An antibody on a 2Fe-2S ferredoxin-type domain: reading the interface edit by edit

The most distinctive residue of this site is a helical glutamate that one antibody chain approaches from several directions at once. The target is a 2Fe-2S ferredoxin-type domain-containing protein from Chitinophagaceae, and the binder is an antibody Fv. No experimental measurements are used here: the structures and the binding effects alike are computational predictions, and whether any candidate really binds is unknown.

Target sequence: MYQIKVKFEQVGRSPVVLHQVAASQSLLDICLDNGIELQHKCGASCACSTCHLYVVTGMAFLSGITSREEDFIERAENPRPESRLGCQCTLLPGTGELEIMVPDQQQFVQEEEGILL

Starting binder, heavy then light variable domain: VH: EVQLQESGPSLVKPSQTLSLTCSVTGDSATSRAVSWIRKFPGNKLEYMGYIDVSGNTYYHPSLKSRISITRDTSKNQHYLQLSSVTTEDTATYYCANFQNRYWGEGTLVTVSA VL: DIVLTQSPATLSVTPGDSVSLSCRASQSVDSFLHWYQQKSHESPRLLIKYASQLESGIPSRFSGSGSGTDFTLSINSVETEDFGMYFCQQTRSRPSTFGGGTKLEIK

The two are predicted to dock like this:
């Protein structure tokens, strides 16, 4: 079971602490299941960079980064050494604490699913 | 797969500007974040900085007054400029992708009168 | 700046030996520590990302361990192609920094 602190680059948005998070889930699924919006235009298929987030601490608890994931991260705005795609970050068996940052997604506002639906 | 190649003069005089080009080719060689690293004589490596797809840059603080990293998206080329060079800037210069998985061959730049 | 101290500076071994290379950070870098090999006249080659993730195409005799400030690169049964320089890099804090390197050479 994991504890995950979710911070947001979006101004005025308070951190969320998720408790007792089970392993074997992606960070994207964890976010969506807990009402945390994270874009995923490619449907979690690692074919875009819209589920981009930052892993501030706890990278060792996540499945390894692949060259395919890196290719899409390098095409994103504001890539950082802690950048991952949420759909590709699976919690490994074990326990621990992670801290992640959801980037400001203003560049995708006009095409967000919620806006178009 | 991504391929990177540095080019530019191998000899630069003190007080001049060092200028290098990184050409990025290969599969899906569209705009991407690129970094510059140099290796001094004696095997000391220094991360110089990077530029992302939006043109945002990061520079090593010790270089910030002298360095410029730019790019031409239509040519898929990135440029390093280091002004007011001294003999201490003699190094092998590399460009690499942001994640430092793919490196250019490196180019030795000697700063000498 | 985070200082990475690699030891030993030089390691002389016979092919078939198993070795460990140390990298120590002046402050915690969590798992943001990466290992590179550089042979003579070549560019750096990524071996290990995030302290312990073996890069695709790197032989399984290479492994990495550690977190925080103390990190180890291990090579089980050194082969002749493994001789060269080894560098650690941290990407936790700006500026990103490299260790001074360990030279792995034939005894």
């Amino acid at each position: 079971m994991y504890q995950i602190k979710v911070k947001f680059e979006q101004v005025g948005r308070s951190p969320v602490v998720l408790h007792q998070v089970a392993a074997s889930q992606s960070l994207l699924d964890i976010c969506l299941d807990n009402g945390i919006e994270l874009q995923h235009k490619c449907g979690a298929s690692c074919a875009c960079s819209t589920c981009h987030l930052y892993v501030v601490t706890g990278m060792a608890f996540l499945s390894g980064i692949t060259s395919r994931e890196e290719d899409f991260i390098e095409r994103a705005e504001n890539p950082r050494p802690e950048s991952r795609l949420g759909c590709q970050c699976t919690l490994l068996p074990g326990t621990g604490e992670l801290e992640i940052m959801v980037p400001d997604q203003q560049q995708f506002v006009q095409e967000e699913e919620g806006i178009l639906l | 797969e991504v391929q990177l190649q540095e080019s530019g003069p191998s000899l630069v005089k003190p007080s001049q500007t060092l200028s290098l080009t990184c050409s990025v080719t290969g599969d899906s060689a569209t705009s991407r974040a690129v970094s510059w690293i140099r290796k001094f004589p004696g095997n000391k490596l220094e991360y110089m900085g990077y530029i992302d797809v939006s043109g945002n840059t990061y520079y090593h603080p010790s270089l910030k007054s002298r360095i410029s990293i730019t790019r031409d998206t239509s040519k898929n080329q990135h440029y390093l400029q280091l002004s007011s060079v001294t003999t201490e800037d003699t190094a092998t210069y590399y460009c690499a992708n942001f994640q430092n998985r793919y490196w250019g061959e490196g180019t030795l730049v000697t700063v000498s009168a | 700046d985070i200082v990475l101290t690699q030891s030993p500076a030089t390691l002389s071994v016979t092919p078939g030996d198993s070795v460990s290379l140390s990298c120590r950070a002046s402050q915690s870098v969590d798992s943001f520590l990466h290992w590179y090999q550089q042979k003579s006249h070549e560019s750096p080659r990524l071996l290990i990302k995030y302290a312990s993730q073996l890069e695709s195409g790197i032989p399984s005799r290479f492994s990495g361990s550690g977190s925080g400030t103390d990190f180890t690169l291990s090579i089980n049964s050194v082969e002749t192609e493994d001789f060269g320089m080894y560098f650690c890099q941290q990407t936790r804090s700006r500026p990103s920094t490299f260790g001074g390197g360990t030279k792995l050479e034939i005894k």

HC is the heavy chain and LC the light chain, each numbered sequentially from its first residue. The glutamate is target Glu74. In the starting model, HC Arg32 forms a salt bridge with it, HC Asn97 hydrogen-bonds to it, and HC Ala33 and HC Gln99 reach it through their backbones. Around it lie acidic Glu70 and Asp71, basic Arg75, and a loop running through Asn78, Pro79, Arg80 and Pro81. LC covers a less polar patch around Met59 and Ile65. Each candidate below is compared with the parent, the best design so far.

1. The first edit is D30N in CDR-L1. In the parent, LC Asp30 hydrogen-bonds to the backbone of target Gly58. This edit is predicted to render the binder far less sticky toward the target, so the parent stays. The contacts of Asn30 are not modelled with confidence. Asn is close to Asp in size but lacks its negative charge, so the charge probably matters here.

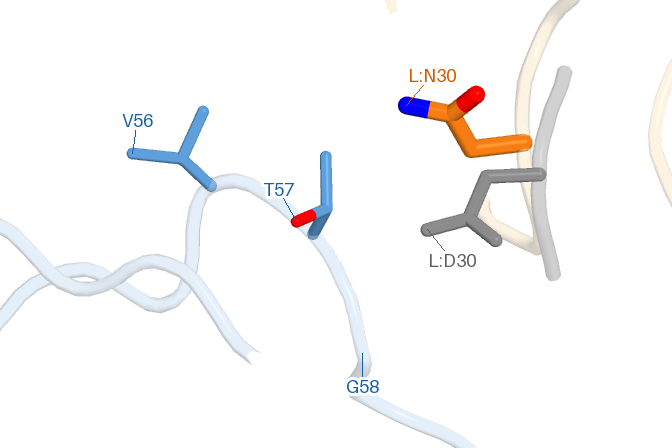
LC D30N beside target residues Val56, Thr57 and Gly58, with the old side chain in gray, the new one in orange and the target in blue. Dashes in these pictures mark polar contacts in a single prediction; a bond that most other predictions lack is treated as absent in the text.

2. Next comes N97R in CDR-H3. HC Asn97 hydrogen-bonds to target Glu74 and rests against it. Scored against the parent, the candidate's predicted binding is judged worse, and the parent is kept. No reliable contacts can be assigned to Arg97. Its positive charge should suit Glu74, so charge does not explain the result; the larger side chain may simply fit poorly.

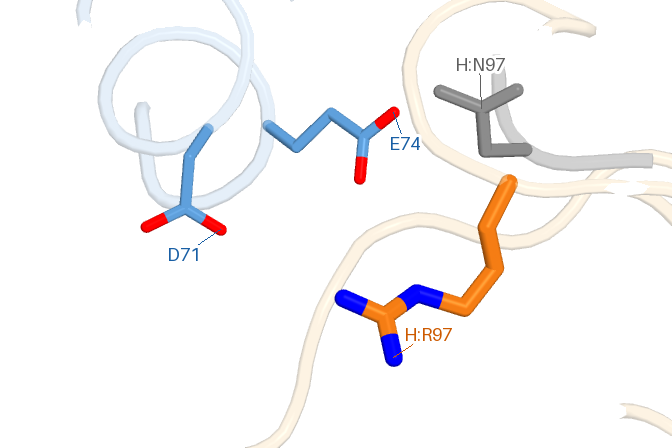
HC N97R beside target residues Asp71 and Glu74.

3. Two edits arrive together: R32P in CDR-H1 and S31N in CDR-L1. HC Arg32 forms salt bridges with target Asp71 and Glu74, though it also sits near the like charge of Arg75. LC Ser31 only grazes Met59 and Ala60. With both edits, the binder's predicted grip is greatly loosened, and the parent stands. Neither new residue is placed confidently. Pro cannot replace the positive charge of Arg, a likely cost, but the pair does not separate the two effects.

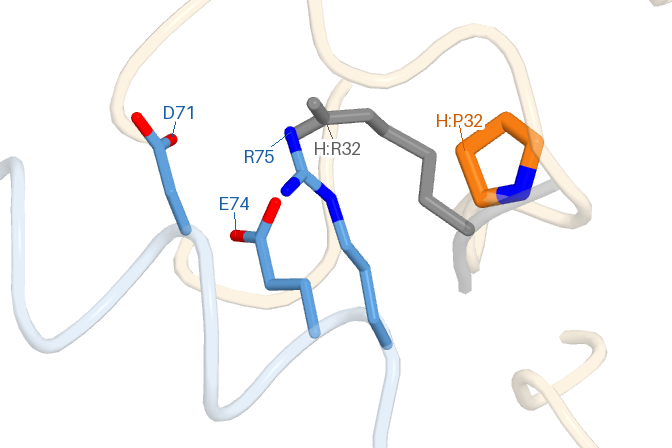
HC R32P, laid onto the earlier design's pose, beside target residues Asp71, Glu74 and Arg75.

4. The edit is S31R in CDR-L1, at the small LC serine that lies lightly against target Met59 and Ala60. S31R in the binder: predicted to weaken binding to the target strongly. The parent is unchanged, and the model gives no dependable position for Arg31. A long, charged side chain is probably a poor match for these two nonpolar neighbours.

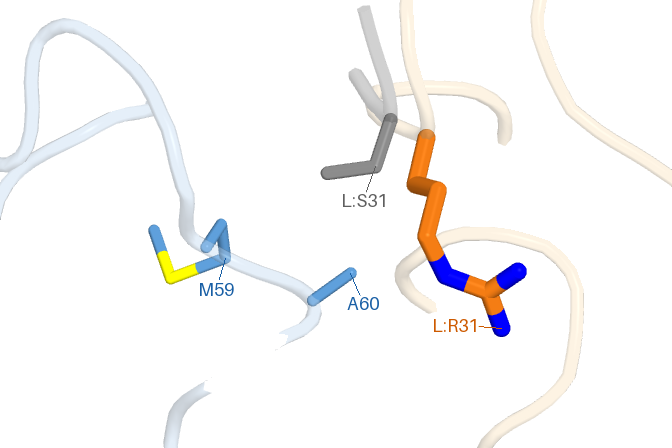
LC S31R beside target residues Met59 and Ala60.

5. Now Q99N in CDR-H3. HC Gln99 lies against target Glu70 and Glu74 and makes a backbone hydrogen bond to Glu74. The edit is predicted to leave the binder about as sticky as before, so the parent is retained. Asn99 hydrogen-bonds to Glu70 instead, and its contact with Glu74 disappears. Elsewhere, HC Thr30, Tyr50 and Arg101 gain hydrogen bonds to Arg75, the Pro79 backbone and Ser67, while HC Phe98 loses Pro81 and LC Asp30 loses the Gly58 backbone. These gains and losses may roughly cancel.

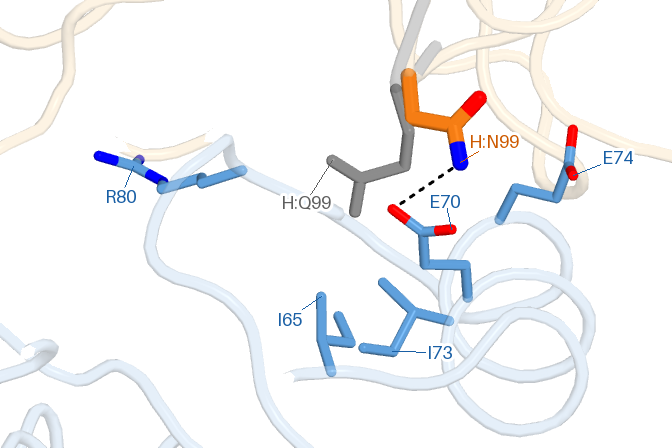
HC Q99N beside target residues Ile65, Glu70, Ile73, Glu74 and Arg80.

6. R32A tests the CDR-H1 arginine alone. HC Arg32 holds target Asp71 and Glu74 by salt bridges. Scored against the parent, the candidate is judged far worse in predicted binding, and the parent carries on. Ala32 has no confidently modelled contacts. Ala is small and uncharged, so losing the positive charge beside two acids is the likely reason.

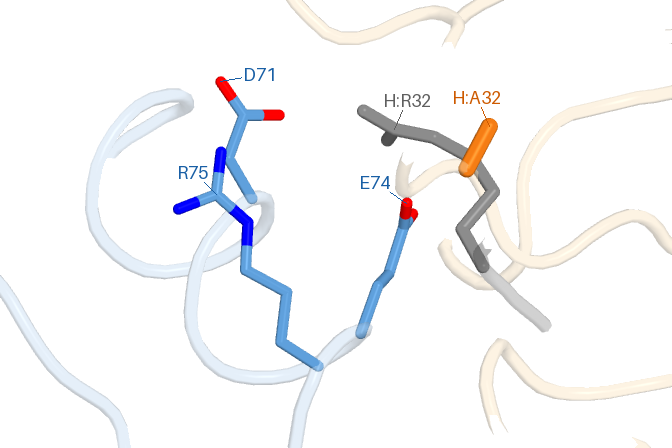
HC R32A beside target residues Asp71, Glu74 and Arg75.

7. R32W in CDR-H1 is paired with R92S in CDR-L3. HC Arg32 has the acidic contacts just described; LC Arg92 hydrogen-bonds to the backbone of target Val56 and lies against that residue. Altered by both edits, the binder has a predicted grip that is loosened, and the parent remains. Neither new side chain settles into a trustworthy position. Both edits remove a positive charge, and Trp supplies bulk but no salt bridge; how much each edit costs stays open.

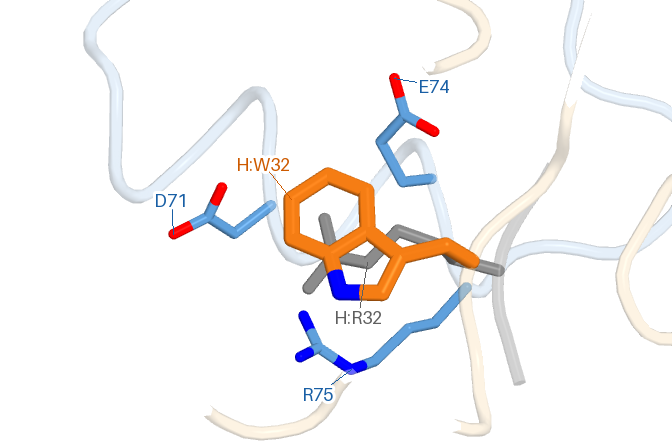
HC R32W beside target residues Asp71, Glu74 and Arg75.

8. The edit is N56G in CDR-H2, where HC Asn56 hydrogen-bonds to target Asn78. N56G in the binder: expected to weaken binding to the target by a large margin. The parent is kept. No contact is confidently seen for Gly56, and with no side chain glycine cannot replace the polar group of Asn, which probably accounts for at least part of the loss.

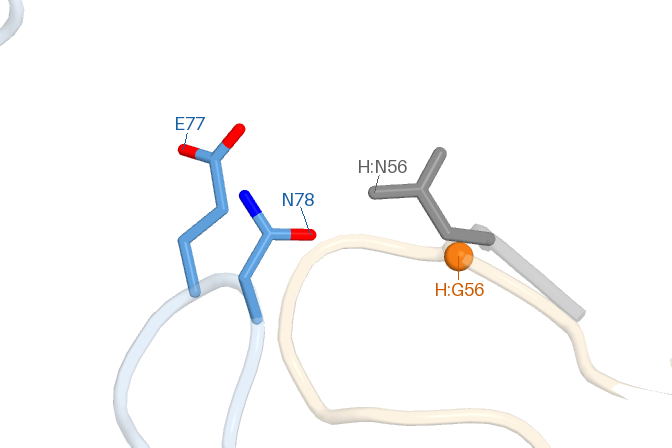
HC N56G, laid onto the earlier design's pose, beside target residues Glu77 and Asn78.

9. Two CDR-L2 edits come together, Y50I and Q53T. LC Tyr50 covers target Met59 and Ile65 and hydrogen-bonds to the backbone of Pro81; LC Gln53 lies against Gly64 and hydrogen-bonds to the backbone of Ile65. The pair is predicted to make the binder less sticky toward the target, and the parent holds. The new contacts are uncertain. Ile lacks the ring and hydroxyl of Tyr, and Thr is shorter than Gln, so reduced reach is plausible at both positions.

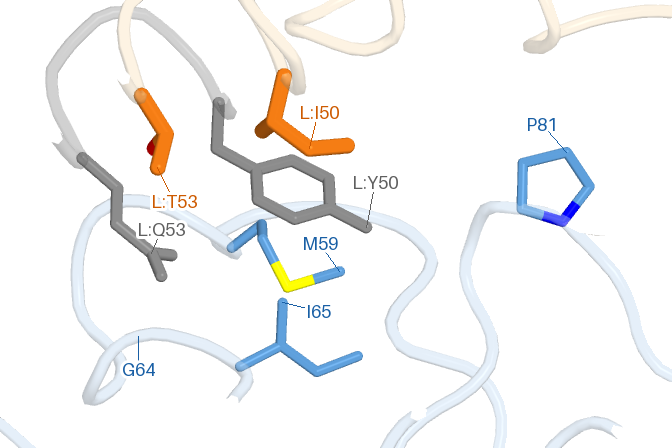
LC Y50I and Q53T beside target residues Met59, Gly64, Ile65 and Pro81.

10. D30T returns to CDR-L1, where LC Asp30 hydrogen-bonds to the backbone of target Gly58. Scored against the parent, this candidate's predicted binding is judged far worse, and the parent stays. Thr30 has no firmly modelled contact. Thr can still hydrogen-bond but, like Asn, carries no negative charge, which again points to charge.

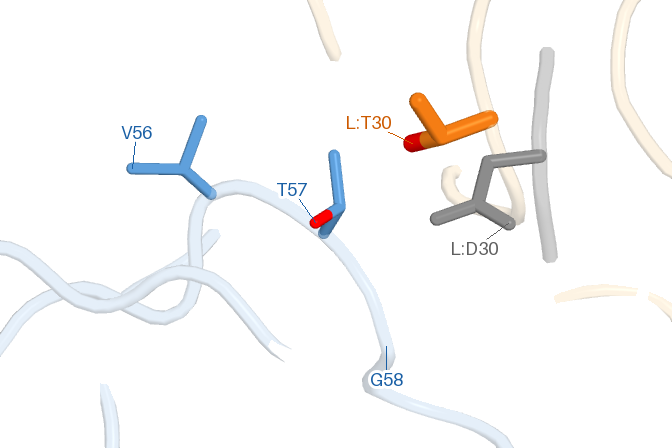
LC D30T beside target residues Val56, Thr57 and Gly58.

11. F98Y in CDR-H3 adds one hydroxyl to a ring. HC Phe98 lies against target Glu74, Pro79, Arg80 and Pro81. With this edit the binder's predicted grip is greatly loosened, and the parent is unchanged. Tyr98 cannot be placed with confidence. Since the ring is kept, the added polar group is the likely problem.

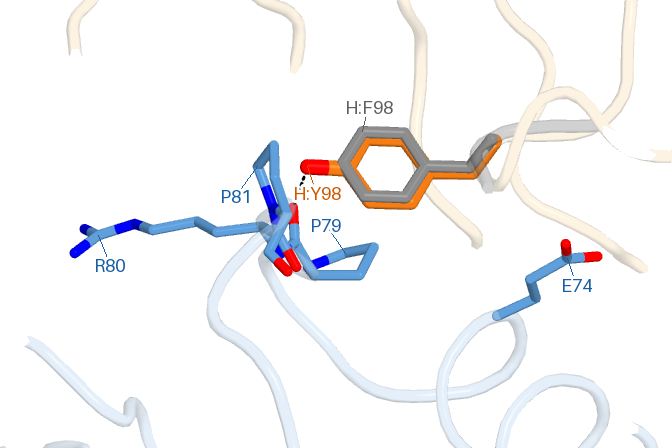
HC F98Y beside target residues Glu74, Pro79, Arg80 and Pro81.

12. Two LC edits are made at once: Q53W in CDR-L2 and T91L in CDR-L3. Gln53 touches target Gly64 and the Ile65 backbone; Thr91 touches Pro81. Q53W with T91L in the binder: predicted to strengthen binding to the target. Both edits are carried forward in a new parent. Trp53 now spans Met59, Ser63, Gly64 and Ile65, while Leu91 stays on Pro81. LC Phe32 also reaches Pro81, and HC Thr30 and Tyr50 gain hydrogen bonds to Arg75 and the Pro79 backbone; HC Phe98 loses Pro81 and LC Tyr50 loses Ile65. Greater nonpolar surface is a reasonable explanation, but the credit cannot be divided between the edits.

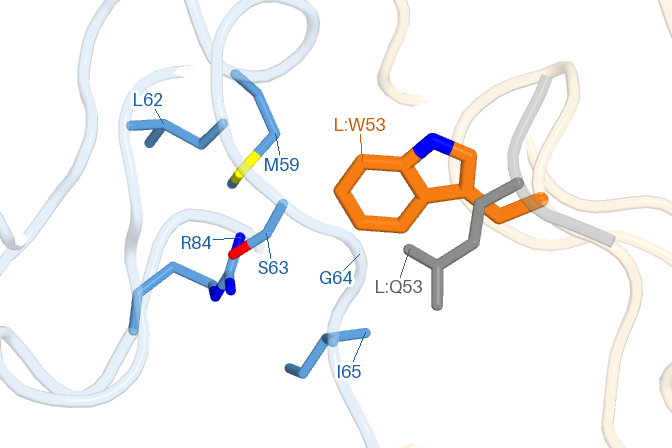
LC Q53W beside target residues Met59, Leu62, Ser63, Gly64, Ile65 and Arg84.

13. The edit is S96W in CDR-L3. LC Ser96 has no steady contact with the target. The edit is predicted to render the binder stickier toward the target, and S96W joins the parent. Trp96 now lies against Pro81, although HC Tyr50 loses its hydrogen bond to the Pro79 backbone. A large aromatic ring beside a proline is a favourable nonpolar match, and probably the source of the gain.

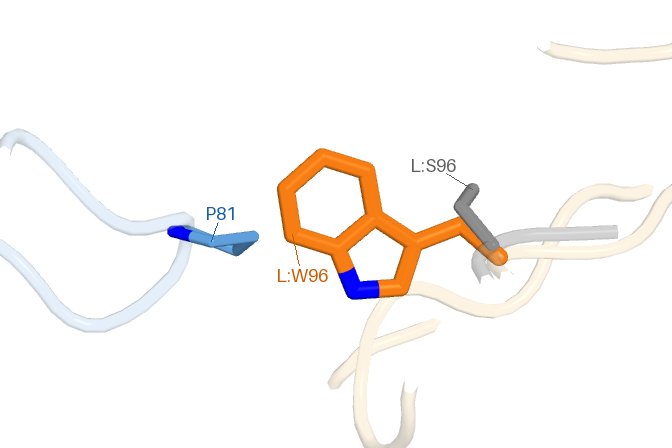
LC S96W beside target residue Pro81.

14. R32K in CDR-H1 is combined with F32R in CDR-L1. HC Arg32 has its salt bridges to target Asp71 and Glu74; LC Phe32 lies against Met59, Pro81 and Glu82. Scored against the parent, the candidate is judged far worse in predicted binding, and the parent stays. Neither new residue has a dependable pose. Lys keeps the positive charge, whereas Arg in LC replaces an aromatic ring with a charge beside Met59 and Pro81. That second change is the more obvious suspect, but the pair does not prove it.

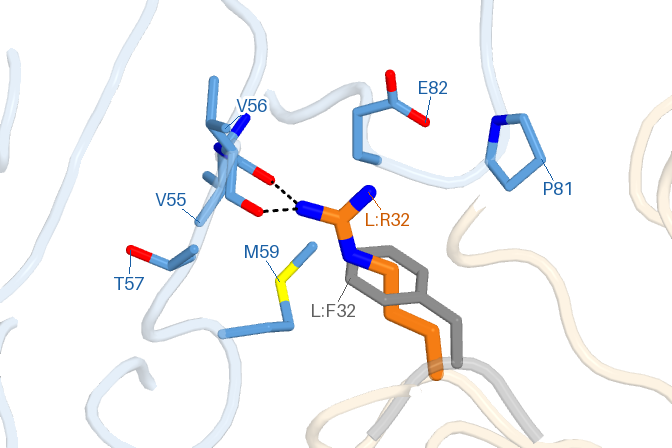
LC F32R beside target residues Val55, Val56, Thr57, Met59, Pro81 and Glu82.

15. Two HC edits follow: S31D in CDR-H1 and R101S in CDR-H3. Ser31 has only a light contact with target Arg75; Arg101 lies against Ser67 and forms a salt bridge with Glu70. Altered by both, the binder has a predicted grip that is kept about as it was, so the parent is retained. Asp31 still just brushes Arg75, and Ser101 makes only slight contact with Glu70. A new negative charge near Arg75 might offset the lost salt bridge, but the contacts do not settle it.

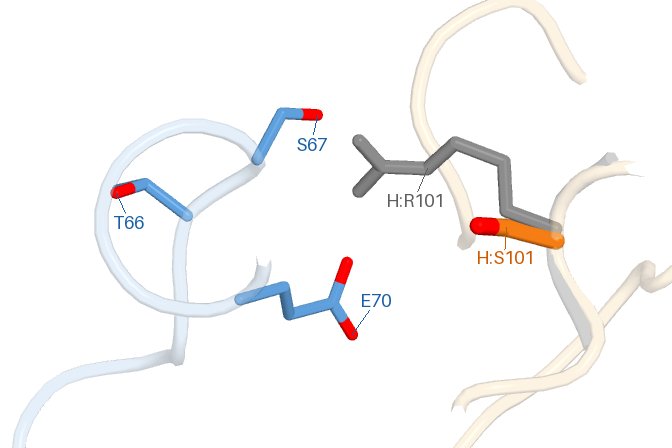
HC R101S beside target residues Thr66, Ser67 and Glu70.

16. F98Y in CDR-H3 is tried again, now with Y50F in CDR-L2. HC Phe98 lies against target Glu74, Pro79 and Arg80 and makes a backbone hydrogen bond to Glu74; LC Tyr50 touches Met59 and hydrogen-bonds to the Pro81 backbone. F98Y with Y50F in the binder: predicted to weaken binding to the target greatly. The parent stands. Tyr98 hydrogen-bonds to the backbones of Pro79 and Arg80 but loses Glu74, and Phe50 keeps only Met59. The new polar contacts apparently do not repay what is lost, though the shares of the two edits are unknown.

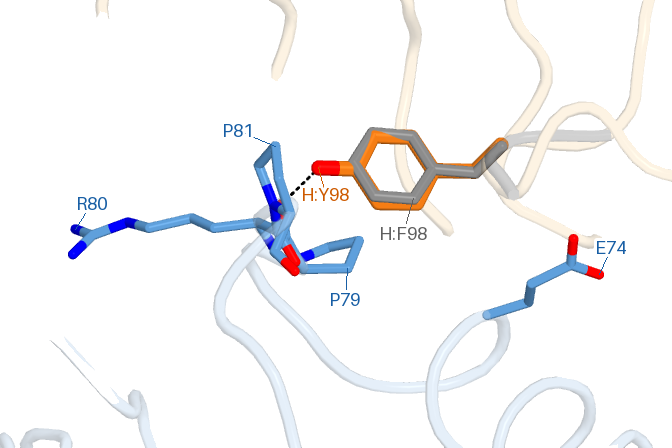
HC F98Y beside target residues Glu74, Pro79, Arg80 and Pro81.

17. The edit is Q99F in CDR-H3. HC Gln99 lies against target Glu70 and Glu74, with a backbone hydrogen bond to Glu74. The edit is predicted to render the binder stickier toward the target, and Q99F enters the parent. Phe99 keeps that backbone bond and both contacts, and adds Ile73. HC Val53 also reaches Ala76, and HC Phe98 regains Pro81. The added nonpolar contact with Ile73 is a likely contributor.

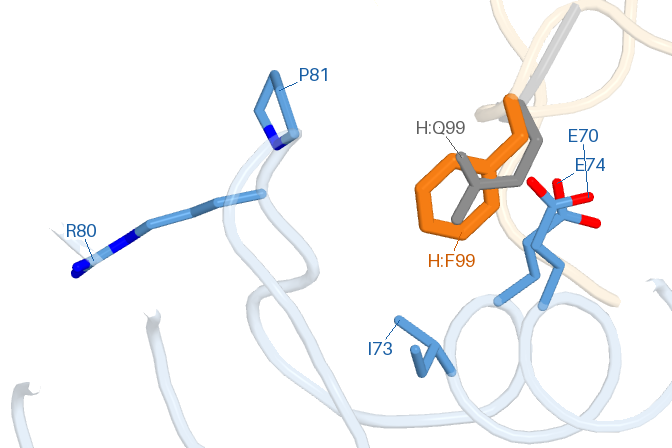
HC Q99F beside target residues Glu70, Ile73, Glu74, Arg80 and Pro81.

The best design overall is this last parent, carrying LC Q53W, T91L and S96W and HC Q99F. It is predicted to bind far better than the starting design, and its interface is modelled with confidence.

Final binder, heavy then light variable domain: VH: EVQLQESGPSLVKPSQTLSLTCSVTGDSATSRAVSWIRKFPGNKLEYMGYIDVSGNTYYHPSLKSRISITRDTSKNQHYLQLSSVTTEDTATYYCANFFNRYWGEGTLVTVSA VL: DIVLTQSPATLSVTPGDSVSLSCRASQSVDSFLHWYQQKSHESPRLLIKYASWLESGIPSRFSGSGSGTDFTLSINSVETEDFGMYFCQQLRSRPWTFGGGTKLEIK

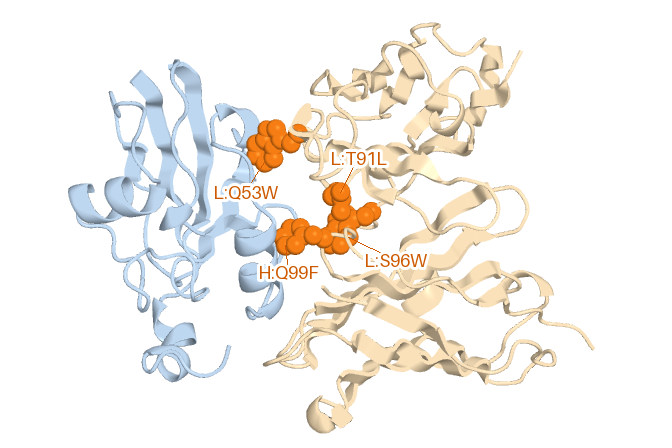
The whole final complex, with the target in pale blue, the binder in pale orange and the side chains that differ from the start as orange spheres.

What does this target want from a binder? On the HC side, the predictions favor positive charge facing Asp71 and Glu74: Arg32 is best kept, since Ala alone costs a great deal, while Pro, Trp and Lys were tried only alongside other edits. Asn97 and Asn56 suit their polar partners, Glu74 and Asn78. Position 98 favors Phe over Tyr. Position 99 tolerates Asn but gains from Phe, which reaches Ile73. Arg101 may be less critical, although its replacement was tested only with S31D.

On the LC side, the predictions favor broad nonpolar surface over Met59, Ile65 and Pro81. Trp96 earns this on its own; Trp53 and Leu91 earn it only as a pair. Tyr50 and Phe32 look worth keeping, with the doubt that their replacements always came with other edits. Asp30 should stay acidic, yet its hydrogen bond to Gly58 is absent from the final model, so that bond cannot be the whole story. Avoid a long charged side chain at LC 31, and be wary of adding polar groups where a ring already fits.